This site asks a binder to cover a broad, chemically mixed surface made mostly of strands. On the target, a DUF1579 domain-containing protein from Gammaproteobacteria, greasy side chains lie beside polar groups and charges of both signs, so covering one kind risks leaving another without a partner.

The target's sequence: MPNIEPEPADIAGFWVGEIDDSSWCMQLAEDASVRYLSVIPKVNEFGVAVAGEYMNIVANGSYTLEPGGRLTLELTAMGVTNRMPLLLAQVSADKMVYYESQENDRTKFISRRVDSCNGFFEKHQSSGSA

The starting design, an 83-residue minibinder: MEIKAKKLSDNITVYLIRQKVKDEDGKKKLLMTLVVEFKKDDKEKVALLSRGVKKYDKKLEKNLDKELDKAIKKYKDKIEKLQ

Backbone model:
């Protein structure tokens, strides 16, 4: 397998992914800055998802990119800092394939390049008018 | 996916999210995400406390409420920073 050796310019952009009813939009910049948006469904008092209602995560921070595709995000929201160690397997013009572990876990995740994260939260809002 | 929530105060609720995923070999794994929601003055803010992949375990499906309680204890210091 060829080794991936991405540079900041290769990963710069906006990357959207989803699993089940949750999704995220990552903005990665060449200057190593990061803006991370995510939505997760809300539940009612019985633990049942409430249609069209989501928790909105906004985090900002930076990344480090090391040889072998080791991309570590350090993200802060409300003064709480979290590290997301990613291992890049593929980066192209339209997608990023990675693991959310730099250790032995090989659970594969995919994010696709988009033009911006603008309107990301609005797409999940419940207006209630149908 | 499954979500369990526990309200810790008038302003703070913690959520544990469990999602089924597969590794490269097709083996079942669980993606566990822990978030904290802070509500004040009609505004909500949410922070990620942890996110990680765990080996699939049927006991985790039966004990999600207990896993939430364990996670709250583990991240108590980070949660208290919000108050």
């Amino acid at each position: 397998m060829p080794n991936i050796e991405p540079e900041p310019a290769d990963i710069a952009g906006f990357w959207v992914g989803e699993i089940d009813d949750s999704s995220w939009c990552m903005q990665l910049a060449e200057d190593a800055s990061v803006r991370y948006l995510s939505v997760i469904p809300k539940v009612n008092e019985f633990g049942v998802a409430v249609a069209g209602e989501y928790m909105n995560i906004v985090a900002n921070g930076s990344y480090t990119l090391e040889p072998g595709g080791r991309l570590t995000l350090e993200l802060t929201a409300m003064g709480v800092t979290n590290r997301m160690p990613l291992l890049l397997a593929q980066v192209s013009a339209d997608k990023m394939v990675y693991y959310e572990s730099q250790e032995n876990d090989r659970t594969k995740f995919i994010s696709r390049r988009v033009d911006s994260c603008n309107g990301f939260f609005e797409k999940h809002q419940s207006s209630g008018s149908a | 996916m499954e979500i369990k929530a526990k309200k810790l105060s008038d302003n703070i609720t913690v959520y544990l999210i469990r999602q089924k995923v597969k590794d490269e070999d097709g083996k079942k794994k669980l993606l566990m995400t822990l978030v904290v929601e802070f509500k004040k003055d009609d505004k909500e803010k949410v922070a990620l406390l942890s996110r990680g992949v765990k080996k699939y375990d049927k006991k985790l499906e039966k004990n999600l409420d207990k896993e939430l309680d364990k996670a709250i204890k583990k991240y108590k210091d980070k949660i208290e920073k919000l108050q």

All structures and binding outcomes here are computational estimates, and none has been measured. Each trial alters the working design, the best so far, which is initially the starting design.

## Trial 1: positions 45 and 49

What does K45I+L49S do in the binder's fourth strand? It is predicted to be very harmful. Ile45 rests against the target's Met78, as Lys45 does. Leu49 grazes the target's Val80 and Asn82, but the small, polar Ser49 reaches only Asn82, and neighbouring Leu48 loses its packing there. Reduced nonpolar cover may contribute, though either change could be responsible. Neither is kept.

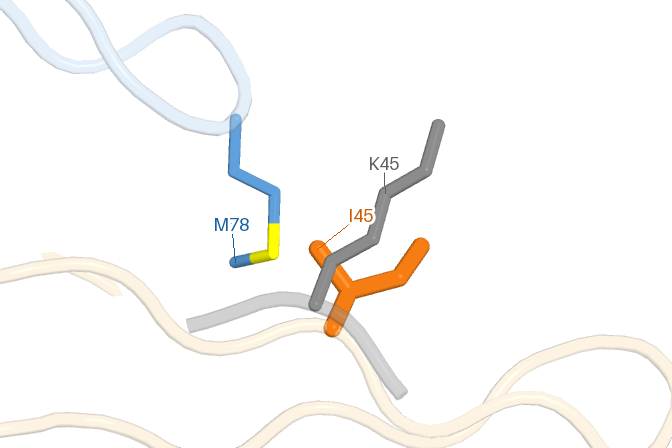
K45I beside the target's Met78, with the old side chain gray, the new one orange and target residues blue. Throughout, dashed lines are the polar contacts of just the one model drawn; the text counts only contacts that most of the models share.

## Trial 2: positions 19 and 45

How does the design fare with Q19H+K45R? The pair is predicted to be harmful and is dropped. In the second strand, the binder's Gln19 hydrogen-bonds to the target's Ser22 and the backbone of Ile19. His19 still packs against Ile19 but trades those bonds for one to Asp20. Arg45 preserves the Met78 contact, so the rigid histidine ring is a plausible but unproven cause.

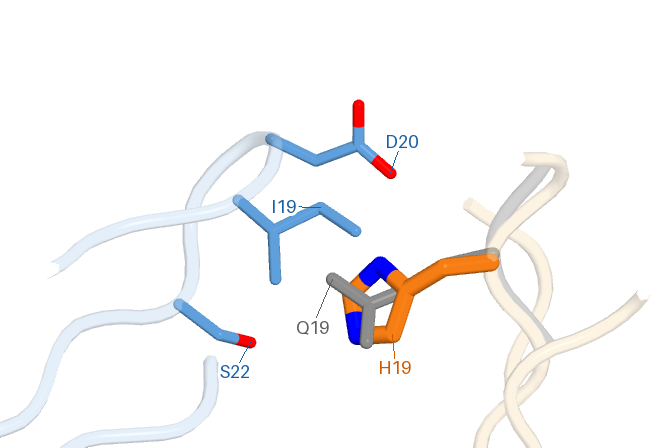
Q19H with the target's Ile19, Asp20 and Ser22.

## Trial 3: positions 38 and 47

What comes of F38L+A47G? The prediction is that it is very harmful. The binder's Leu38, in the third strand, retains contact with the target's Met78, while Gly47 only brushes Ala77, against which Ala47 packs. Farther off, the binder's Glu24 loses its salt bridge to Lys108. Both changes remove nonpolar bulk, and glycine tends to loosen strands, which could shift the interface. The working design stands.

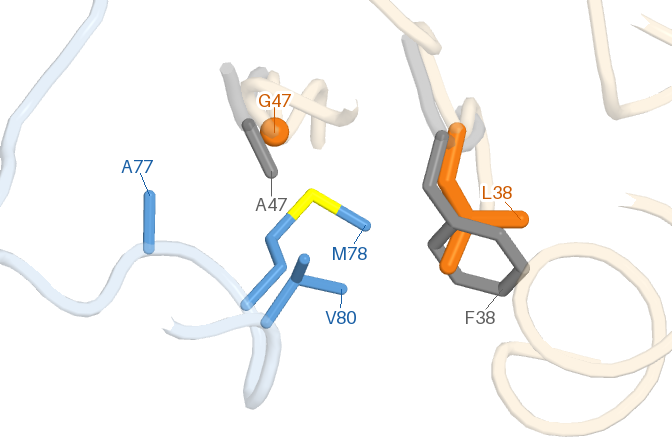
A47G and F38L near the target's Ala77, Met78 and Val80.

## Trial 4: positions 24 and 37

What happens when E24M+E37S replaces two acids? This is predicted to be very harmful and is discarded. In a binder loop, Met24 keeps the backbone hydrogen bond to the target's Arg106 but loses the Tyr99 hydrogen bond and Lys108 salt bridge. Ser37 gives up the salt bridge to the target's Lys42. Both acids suit their basic surroundings, and their contributions cannot be separated here.

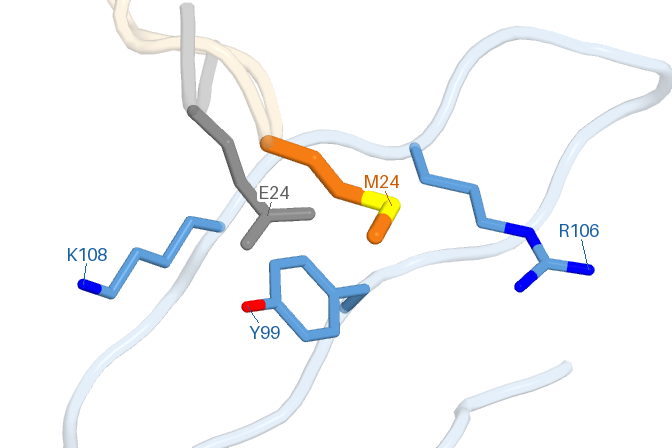
E24M with the target's Tyr99, Arg106 and Lys108.

## Trial 5: positions 21 and 48

What is the effect of V21L+L48Q? It is predicted to be helpful, and both changes enter the working design. On the second strand, Leu21 keeps valine's contacts with the target's Ile19 and Thr107 and also reaches Phe109. Gln48 exchanges leucine's packing on Asn82 for light contact with a mixed patch that includes Tyr36 and Met84. Better filling of the nonpolar space near Phe109 may explain the gain, although Gln48 could share the credit.

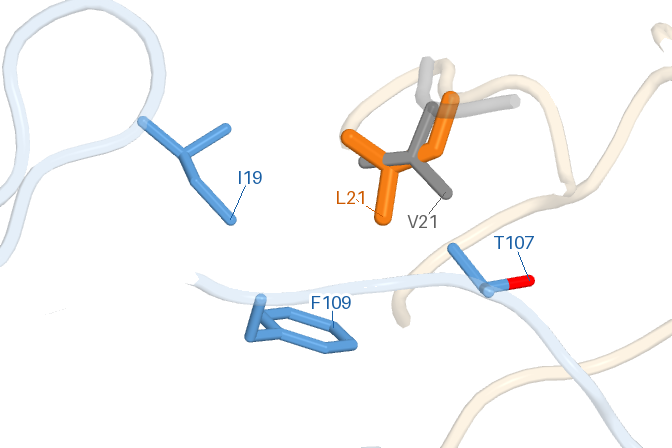
V21L with the target's Ile19, Thr107 and Phe109.

## Trial 6: positions 19 and 50

Does Q19N+S50R matter? It is predicted to be harmless, with no gain, so it is not adopted. The binder's shorter Asn19 loses the hydrogen bonds to the target's Ser22 and Ile19 backbone, retaining Ile19 packing and a bond to Asp20. Arg50, like serine, only skims Asn82. Glutamine's particular bonds therefore appear dispensable in this setting.

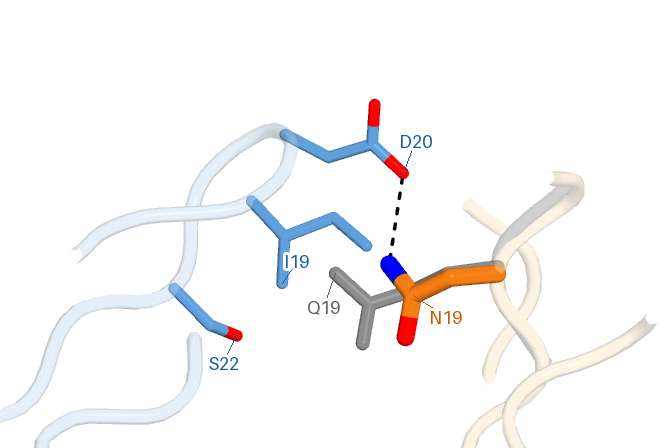
Q19N with the target's Ile19, Asp20 and Ser22.

## Trial 7: positions 17 and 78

Where does I17L+K78E leave the design? The pair is predicted to be neutral and is set aside. The binder's Leu17 covers the target's Ile40 as isoleucine does. In the second helix, Glu78 still leans on Val80 but loses lysine's hydrogen bond to the Thr81 backbone. That bond seems to matter little.

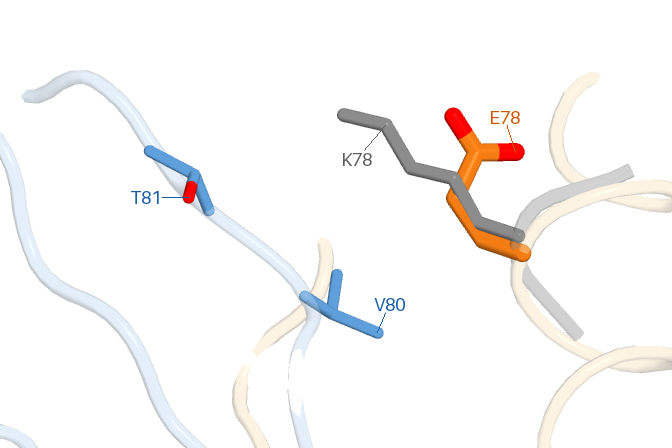
K78E with the target's Val80 and Thr81.

## Trial 8: positions 15 and 48

How does Y15I+Q48E turn out? It is predicted to be harmful, and the working design stays. The binder's Tyr15 spans the target's Val43 and Met55, whereas Ile15 touches only Met55. Glu48 gains a hydrogen bond to Asn82 but brings a charge to a partly greasy patch. Either the lost aromatic cover or that charge could outweigh the new bond.

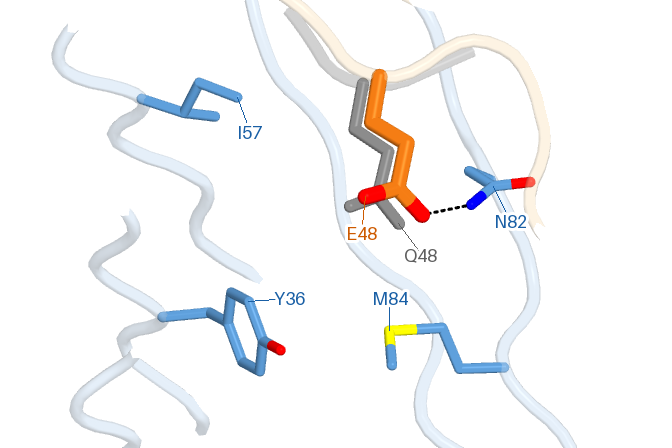
Q48E with the target's Tyr36, Ile57, Asn82 and Met84.

## Trial 9: positions 5 and 31

What follows from A5S+L31F? The outcome is predicted to be neutral, and neither change is retained. The binder's Ser5 loses alanine's faint contact with the target's Val43. In the third strand, Phe31 keeps leucine's contact with Phe109 and adds Ile19 and Glu100. The ring apparently fits, but the extra contacts bring no net benefit in this pair.

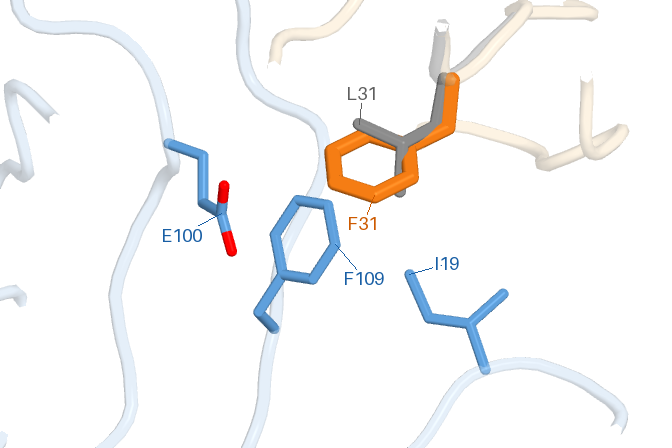
L31F with the target's Ile19, Glu100 and Phe109.

## Trial 10: positions 3 and 18

What does I3M+R18L bring? The combination is predicted to be helpful and joins the working design. In the first strand, Ile3 sits against the target's Pro41 and Val43, while the longer, flexible Met3 lies across Lys42, Val43 and Met55. Reaching Met55 may improve the nonpolar fit. Neither arginine nor leucine at binder position 18 steadily touches the target, but an indirect effect remains possible.

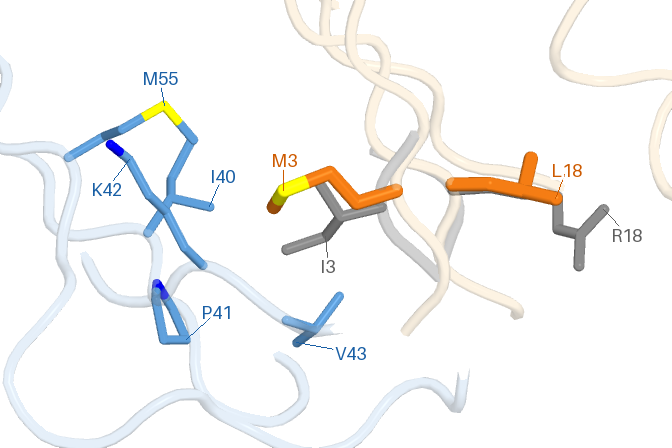
I3M and R18L with the target's Pro41, Lys42, Val43 and Met55.

## Trial 11: positions 19 and 48

What is the result of Q19N+Q48R? It is predicted to be harmful and is not carried forward. The binder's Asn19 again bonds to the target's Asp20 in place of Ser22 and the Ile19 backbone. Arg48 packs against Met84 and makes a backbone hydrogen bond with Asn82. Since Q19N is tolerated in trial 6, suspicion falls on arginine's bulk or charge, though the background differs.

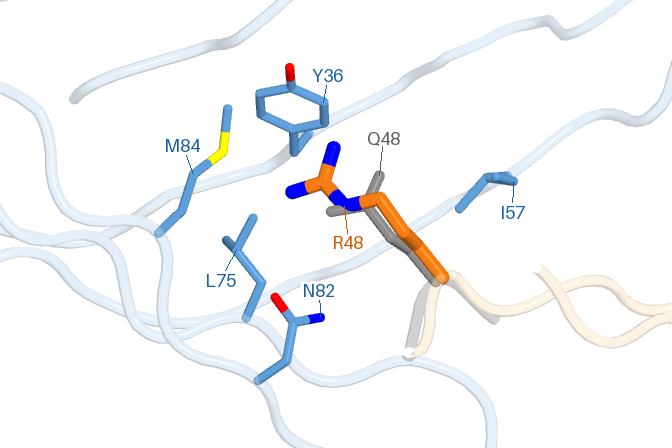
Q48R with the target's Tyr36, Ile57, Asn82 and Met84.

## Trial 12: positions 24 and 48

How does E24D+Q48M compare? It is predicted to be harmless but no better, and is left out. The binder's shorter Asp24 loses the salt bridge to the target's Lys108 while keeping its hydrogen bonds to Tyr99 and the Arg106 backbone. Uncharged Met48 settles against Tyr36. The salt bridge itself seems optional when an acid remains, unless Met48 is compensating.

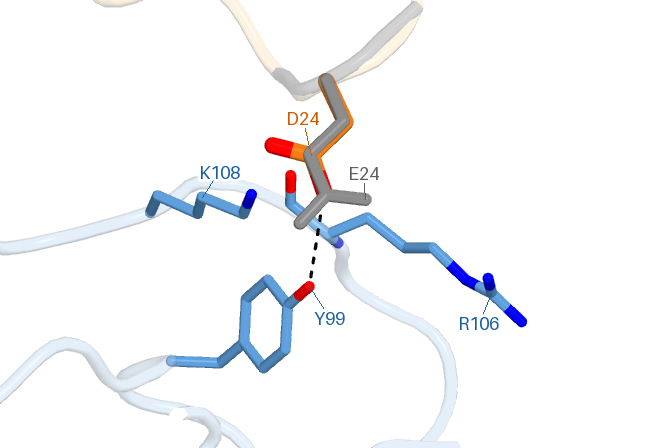
E24D with the target's Tyr99, Arg106 and Lys108.

## Trial 13: positions 44 and 82

What if E44K+L82R adds positive charge? The effect is predicted to be neutral, so the working design is unchanged. The binder's Glu44 hardly meets the target, and Lys44 sits near the like-charged Lys42. At the binder's tail, Arg82 keeps leucine's contact with Met78 but loses Val80. Both positions appear forgiving, perhaps because water can reach their charges.

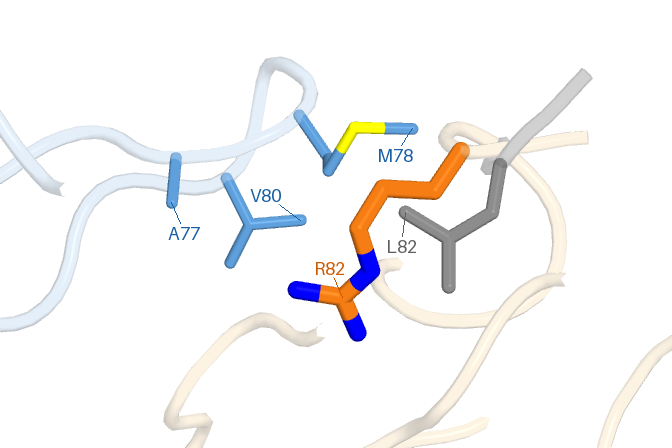
L82R with the target's Ala77, Met78 and Val80.

## Trial 14: positions 49 and 50

What does L49D+S50R do to the fourth strand? It is predicted to be very harmful and is rejected. The binder's Arg50 gains a salt bridge to the target's Glu100, but Asp49 loses leucine's light contact with Val80, and Val46 leaves Met55. S50R is tolerated in trial 6, which points toward Asp49. As in trial 1, a polar replacement may disturb the strand, since Leu49's sparse contacts explain little.

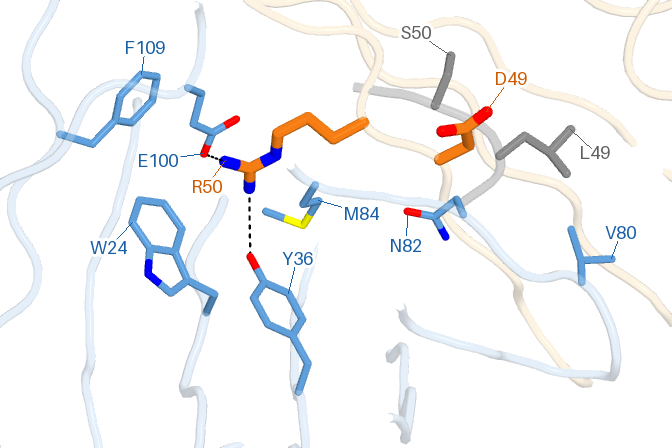
S50R and L49D with the target's Val80, Asn82 and Glu100.

## Trial 15: positions 24 and 35

How is E24R+V35N received? This pair is predicted to be very harmful and is not kept. The binder's Arg24 still hydrogen-bonds to the target's Tyr99, but loses the Arg106 backbone bond and places positive charge beside Arg106 and Lys108. Asn35 presses a polar amide against Met55, where valine makes light nonpolar contact. Repulsion is a likely cause, and Asn35 may add to it.

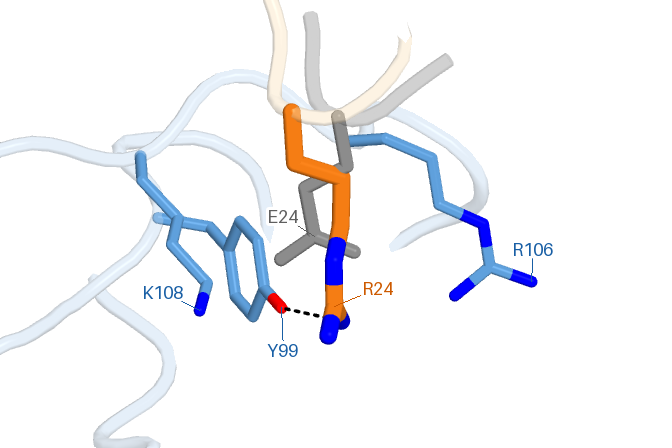
E24R with the target's Tyr99, Arg106 and Lys108.

## Trial 16: positions 17 and 23

What happens with I17H+D23G in the second strand? It is predicted to be very harmful, so both changes are dropped. The binder's His17 still meets the target's Ile40, but with a more polar side chain. Gly23 largely loses aspartate's packing on Thr107, and the binder's Gln19 stops packing against Ile19. A poorer nonpolar match, a floppier strand or both could be responsible.

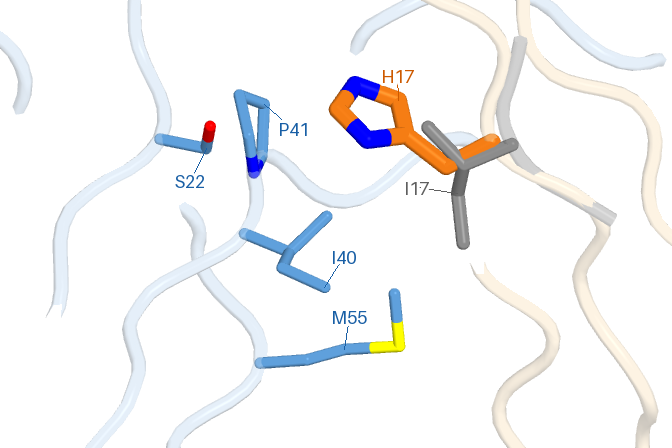
I17H with the target's Ser22, Ile40, Pro41 and Met55.

## Trial 17: positions 44 and 82

What does shortening side chains with E44D+L82A do? It is predicted to be harmless, without enough benefit to be adopted. The binder's Asp44 has no steady target contact, and Ala82 only grazes Met78 and Val80, which leucine covers. Together with trial 13, this suggests that neither position carries much of the interface.

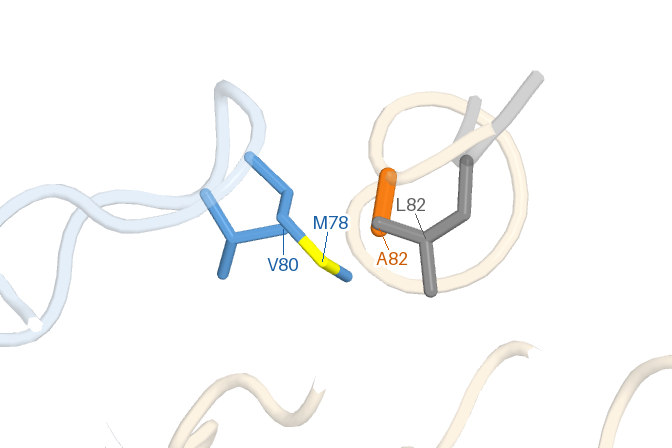
L82A with the target's Met78 and Val80.

## What this target wants

The best design overall carries I3M+R18L+V21L+L48Q and is predicted to bind better than the starting design, with a confidently modelled interface.

Its sequence: MEMKAKKLSDNITVYLILQKLKDEDGKKKLLMTLVVEFKKDDKEKVAQLSRGVKKYDKKLEKNLDKELDKAIKKYKDKIEKLQ

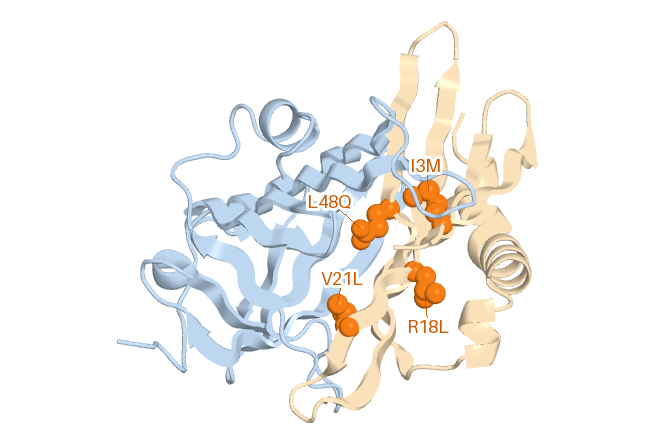
The final complex, with the target pale blue, the binder pale orange and side chains that differ from the start as orange spheres.

Because changes come in pairs, preferences at single positions are inferences. The predictions favor nonpolar cover from the binder's strands: Leu21 and leucine or phenylalanine at 31 against the target's Phe109, Met3 and Tyr15 around Met55, and isoleucine or leucine at 17 over Ile40. They also favor keeping Phe38 and Ala47 near the target's Met78 and Ala77, along with Leu49.

For the polar contacts, the predictions favor an acid at binder position 24, facing the target's Tyr99, Arg106 and Lys108, with Glu37 retained beside Lys42. An amide suits binder position 19, and uncharged glutamine or methionine suits 48. Positions 44, 78 and 82 appear tolerant.

They weigh against glycine in the contacting strands, polar replacements at 17, 35 and 49, charge at 48 and positive charge at 24. An added hydrogen bond or salt bridge does not ensure better predicted binding, and both helpful pairs extend a nonpolar side chain onto greasy target surface.